An arginine on a strand of the target, an ArsR family transcriptional regulator from Bradyrhizobium, meets the starting nanobody in three ways: backbone pairing, side-chain packing and a salt bridge. All structures and binding effects here are computed, not measured.

Target: METERPLETIRQDIGRHEKRKPLFNQYHRQMLDPLRDRDWVSSSKLPDHPGTTLALLRNGWMERRSTGEGVEYRMTEAGLTELSRPR

Starting nanobody: QVQLVESGGSLVQPGGSLRLSCAASGRTSSIAVVGWFRQAPGKEREFVAAISKLTGSTNYADSAKGRFTLSRDNTKNTVYLQMNSLKPDDTAVYYCAAISLYILAIDESEYDYWGQGTQVTVSS

Backbone model:
Amino acid sequence: METERPLETIRQDIGRHEKRKPLFNQYHRQMLDPLRDRDWVSSSKLPDHPGTTLALLRNGWMERRSTGEGVEYRMTEAGLTELSRPR
Amino acid sequence: QVQLVESGGSLVQPGGSLRLSCAASGRTSSIAVVGWFRQAPGKEREFVAAISKLTGSTNYADSAKGRFTLSRDNTKNTVYLQMNSLKPDDTAVYYCAAISLYILAIDESEYDYWGQGTQVTVSS
């Protein structure tokens, strides 16, 4: 029964739950710093870092919207909270 | 897995109002944005509106602005589309869709999960 264990062993993936919290790092800070006013900002005025952008959007620290002229980003309250924590 | 079920589609007269609901079940914590699309007979499916589950930010297509309003009830994992001043051109199957990123996307290809649709007919 090696499976996959069902059980959950599963179940056992417990330590993983604790480690699933994302870590806020210096690259996230660099991307969010220009967004401190919490306004929508055109993507053309921001760094082009696809992996960092995706992480910020997945974790809810930043959000994106499409406009008739392109895409804009804004830092969320959750992102500001993370950015405000001491290093 | 996420499942989305739309409800509320009906036959209404021009000028009427209707509220659609999109109820989510399954791994709903992975849903970041819910959007609505519609497809009229003989036309391509088009974006109507989207709302962020986290912030309540919205994005509306030009055809929806001023007449349609999105709202959410996160405790019920449900998003509502209130449609007012309905016109015959609003006749379509309306689909809700969801994406796991906080992107208020207008392109249907960015949406990961889709409902089966609910029919809205605006006719005399």

Numbering runs sequentially along each chain, without an antibody scheme. The arginine is R64. The binder's CDR3 lies against it and the neighboring target helix, while CDR2 reaches target G60, E63, S66, R74 and T76. Each mutant is built on the best design so far, the baseline.

## Mutant 1: L104N

Binder L104, in CDR3, pairs backbones with target R64 and rests against R65. The prediction flags affinity as sharply down for L104N. No reliable pose emerges, but asparagine is probably too polar to replace leucine against the arginine's aliphatic stem.

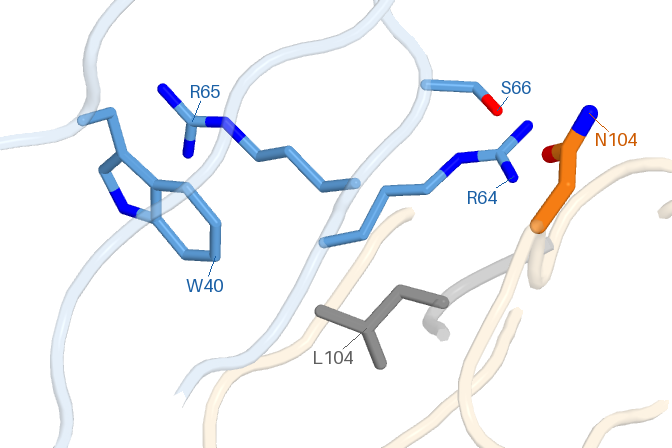
L104N overlaid on the earlier pose near target R64 and R65, with the old side chain gray, the new orange and target residues blue. Here and below, any dashes link polar atoms that lie close in one sampled model; only those that persist from model to model count as bonds in the text.

## Mutant 2: L54Y

Binder L54, in CDR2, touches target G60. Against the baseline, L54Y raises predicted affinity and is kept. The tyrosine finds no lasting contact, but binder Y102 now packs against target L57, so the benefit may be indirect.

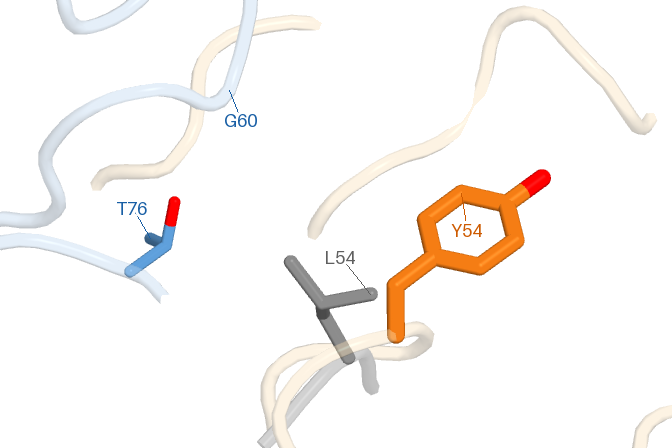
L54Y beside target G60 and T76.

## Mutant 3: S57I and Y102A

Binder S57, in CDR2, hydrogen-bonds to target E63 and R74. Binder Y102, in CDR3, makes backbone bonds with target L57 and R64 and lies across L57, G60 and E63. Together, S57I and Y102A appear severely detrimental to modelled binding. The pose is uncertain, and the lost serine hydroxyl, the lost ring or both could be responsible.

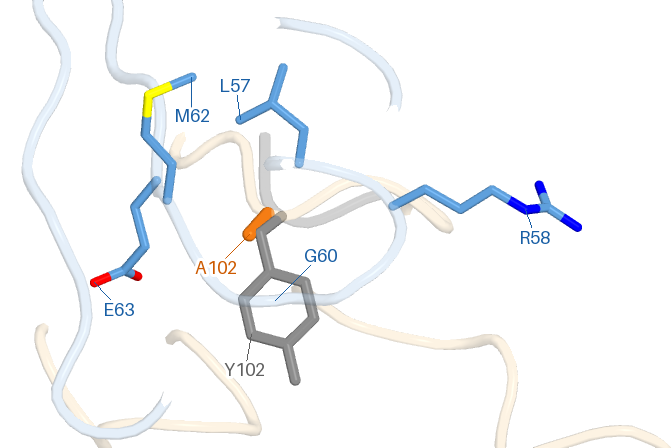
Y102A near target L57, G60 and E63.

## Mutant 4: S29T

Binder S29, in CDR1, has no persistent partner on the target. With S29T engineered in, the target is expected to find the binder a tighter partner, and the substitution stays. Threonine makes no stable contact either, leaving the gain unexplained.

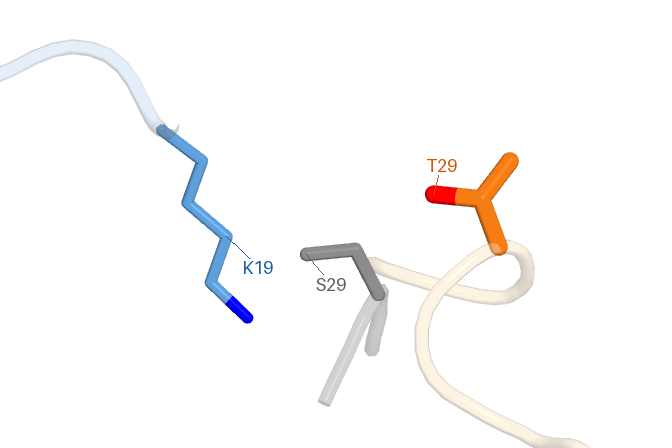
S29T with target K19.

## Mutant 5: Y102F and I103Q

Binder Y102 covers target L57, G60 and E63, and its neighbor I103 leans on target L57 and R64. The computed effect of Y102F with I103Q is unfavorable. The pose moves and glutamine hydrogen-bonds to R64, but both residues stop packing against L57, and binder E110 loses its salt bridge to R64. The new bond apparently cannot repay those losses, though neither substitution can be blamed alone.

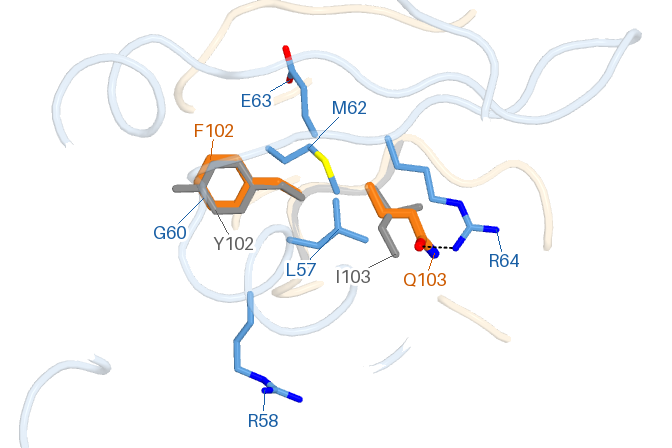
Y102F and I103Q around target L57, E63 and R64.

## Mutant 6: S52Y

Binder S52, in CDR2, just grazes target E63. When you put in S52Y, predicted affinity falls steeply. The binder finds no convincing placement, perhaps because the ring is too large for this spot.

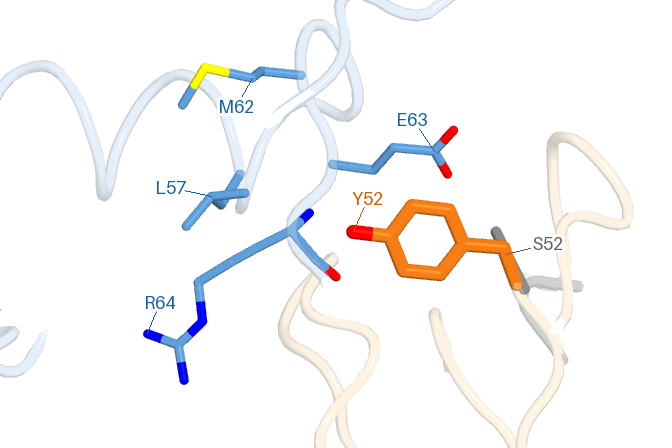
S52Y overlaid on the earlier pose near target E63 and R64.

## Mutant 7: R27Q

Binder R27, in CDR1, makes no sustained target contact. Computed affinity reads essentially flat for R27Q, and arginine stays. Glutamine is equally unengaged, suggesting that this charge matters little.

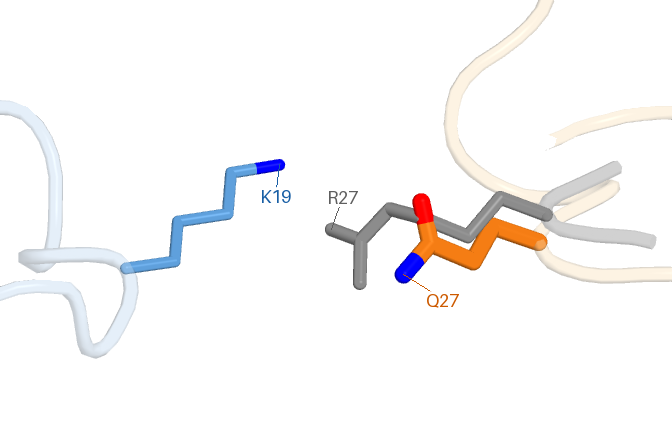
R27Q with target K19.

## Mutant 8: Y102L

Binder Y102 packs across target L57, G60 and E63. Relative to the baseline, Y102L greatly lowers predicted affinity. Leucine keeps G60, E63 and the backbone bond to R64, but loses both the packing and the backbone bond with L57. The broad ring probably helps seat the loop against helix and strand at once.

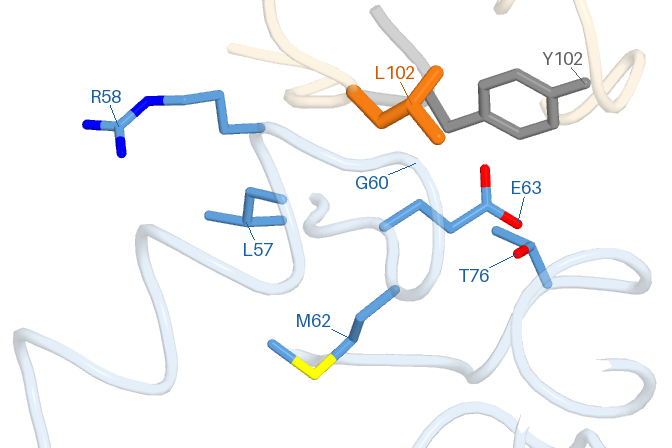
Y102L among target L57, G60 and E63.

## Mutant 9: T55S

Binder T55, in CDR2, hydrogen-bonds to target E63 and nestles against E63 and T76. T55S appears highly detrimental in the model. Serine keeps the hydrogen bond but loses the packing, and the binder shifts, gaining a backbone bond from its L104 to target S66. Threonine's methyl group seems to supply a fit that the extra bond cannot replace.

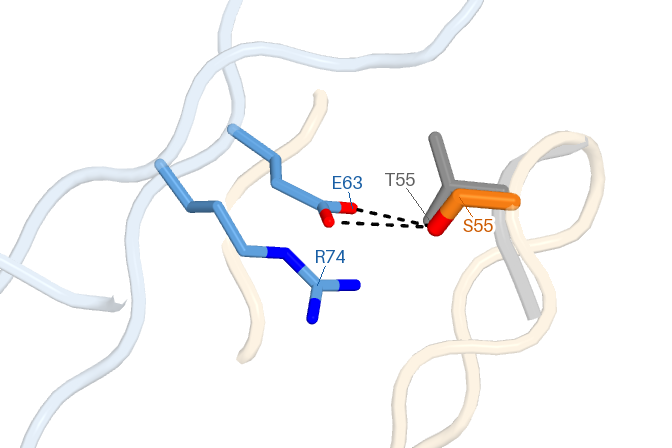
T55S near target E63 and R74, with the old binder overlaid on the new pose.

## Mutant 10: I106E

Binder I106, in CDR3, sits against target S66. Build in I106E, and the target is predicted to have a looser partner. Glutamate still touches S66, but binder N59 loses its hydrogen bond to that residue's backbone. A carboxylate, which prefers to stay hydrated, may unsettle this shared contact.

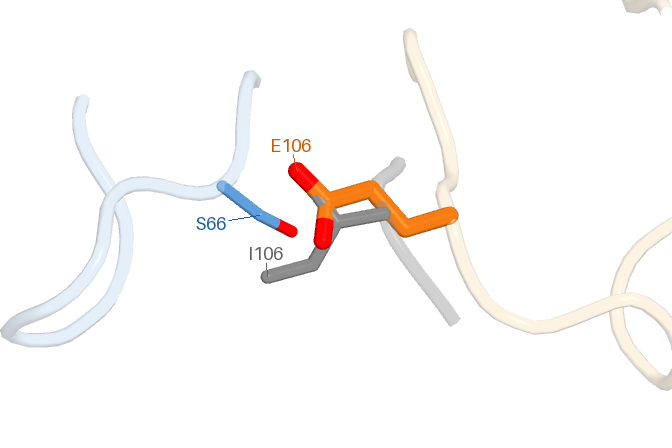
I106E beside target S66.

## Mutant 11: S52D and Y102F

Binder S52 brushes target E63, which binder Y102 also contacts along with L57 and G60. The predicted effect of S52D with Y102F is strongly unfavorable, and no dependable pose results. Repulsion between aspartate and E63 is plausible, but the missing tyrosine hydroxyl could contribute.

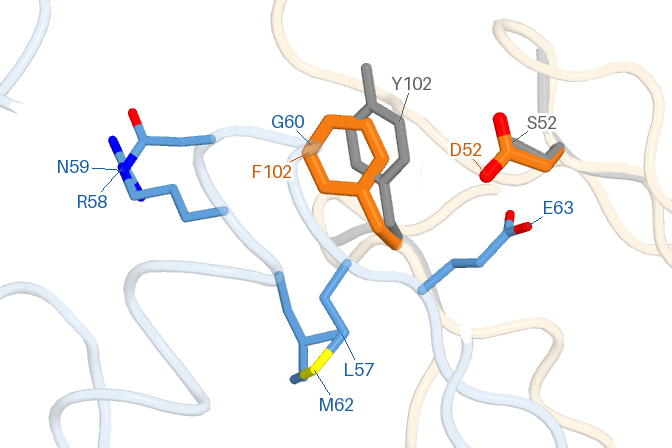
S52D and Y102F overlaid on the earlier pose near target L57, G60 and E63.

## Mutant 12: L104F

Binder L104 lies against target R65 while its backbone pairs with R64. When you introduce L104F, modelled affinity plunges, and the placement becomes uncertain. Since asparagine also fares badly, the position seems to need leucine's shape as well as its hydrophobicity.

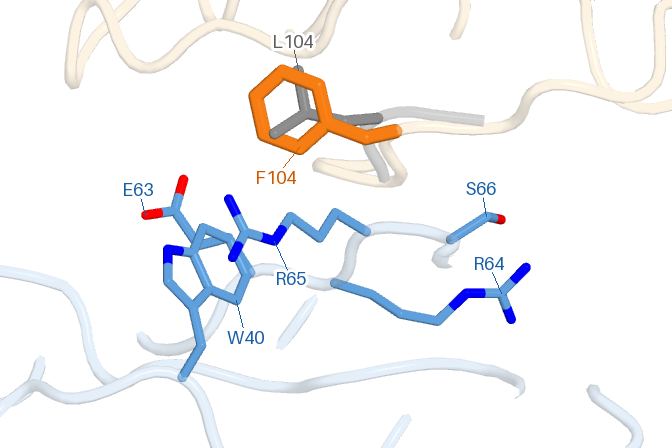
L104F overlaid on the earlier pose near target W40, R64 and R65.

## Mutant 13: S57R

Binder S57 bridges target E63 and R74 with hydrogen bonds. Predicted affinity comes back far down for S57R, with no trustworthy pose. Although arginine could pair with E63, it probably crowds the site and brings positive charge too near R74.

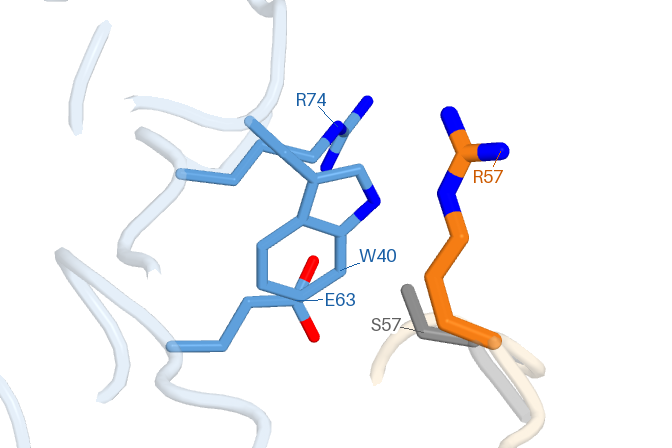
S57R near target W40, E63 and R74.

## Mutant 14: E110G

Binder E110, in CDR3, forms the salt bridge with target R64. Compared with the baseline, E110G lowers computed affinity drastically and leaves the pose unresolved. Losing the charge pair is the likely cause, though glycine may also loosen the loop.

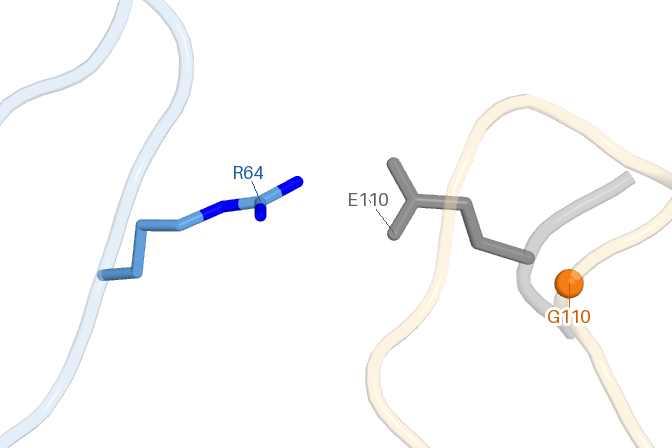
E110G overlaid on the earlier pose beside target R64.

## Mutant 15: S52N and N59Q

In the binder's CDR2, S52 scarcely reaches target E63, and N59 hydrogen-bonds to the backbone of target S66. S52N with N59Q appears beneficial to predicted binding, and both carry forward. In a shifted pose, N52 hydrogen-bonds to E63, Q59 adds packing to its bond with S66, and binder Y102 gains contact with target T76. Slightly longer neutral side chains may close small gaps, but the credit cannot be divided between them.

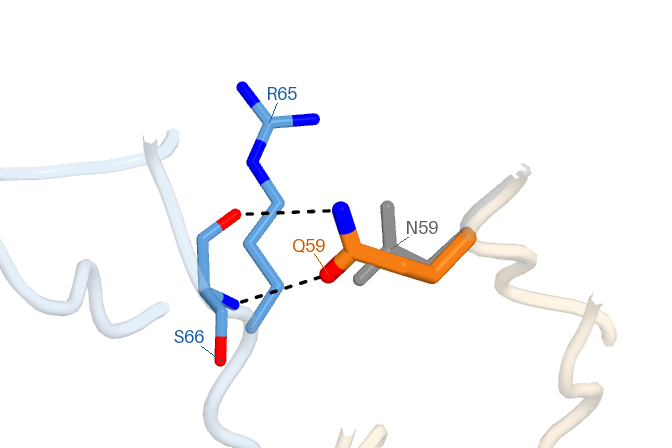
N59Q beside target R65 and S66.

## Mutant 16: I106L

Binder I106 still rests on target S66. With I106L built in, the target is expected to find an essentially unchanged partner, so isoleucine remains. Leucine makes the same contact, suggesting that nonpolar character matters more here than branching.

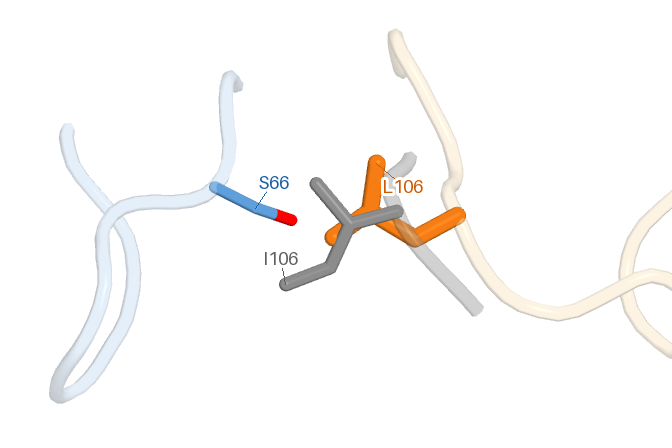
I106L beside target S66.

## Mutant 17: N52K and E110T

Binder N52 hydrogen-bonds to target E63, and binder E110 pairs with target R64. The modelled effect of N52K with E110T is very unfavorable, with no credible pose. Threonine cannot make the salt bridge, and lysine may be too long for its site; either could account for the loss.

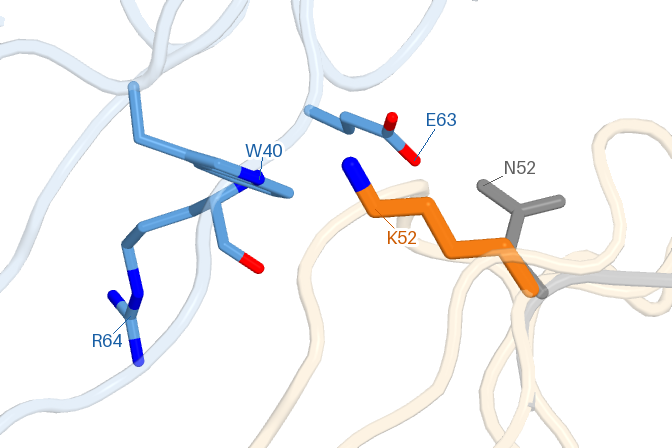
N52K overlaid on the earlier pose near target W40, E63 and R64.

## The resulting design

The best design carries S29T, S52N, L54Y and N59Q. It has a confidently modelled interface and is predicted to bind far better than the starting nanobody.

Final nanobody: QVQLVESGGSLVQPGGSLRLSCAASGRTTSIAVVGWFRQAPGKEREFVAAINKYTGSTQYADSAKGRFTLSRDNTKNTVYLQMNSLKPDDTAVYYCAAISLYILAIDESEYDYWGQGTQVTVSS

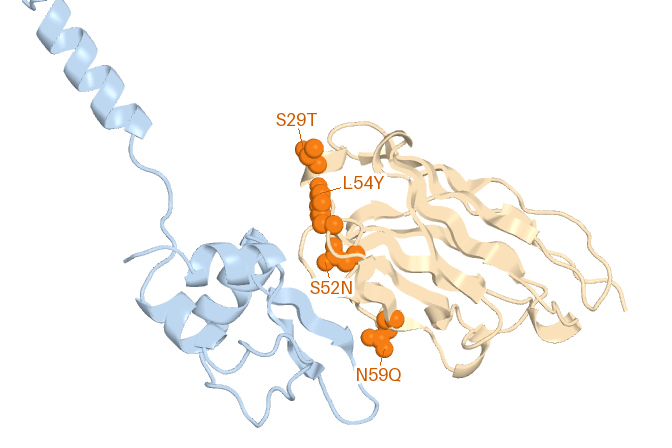
The final complex, with the target pale blue, the binder pale orange and side chains that differ from the start as orange spheres.

## What the target wants

The predictions favor a CDR3 that pairs backbones with target L57 and R64 and surrounds those bonds with well-fitted packing. On the binder, that means tyrosine at 102, leucine at 104 and probably a hydrophobic residue at 103, with glutamate at 110 for the salt bridge. Position 106 accepts isoleucine or leucine. Binder L101 contacts target L54 and R58 but is untested.

In CDR2, they favor compact, neutral hydrogen-bonding side chains around target E63: threonine at 55, serine at 57 and asparagine at 52, the last together with glutamine at 59 against target S66. Binder T29 and Y54 also help in the models, without steady contacts of their own.

They argue against bulk at binder positions 52 and 57, a negative charge at 106 and, less certainly, any charge at 52. Trimming is risky too, since even the loss of one methyl group at binder position 55 carries a large predicted cost.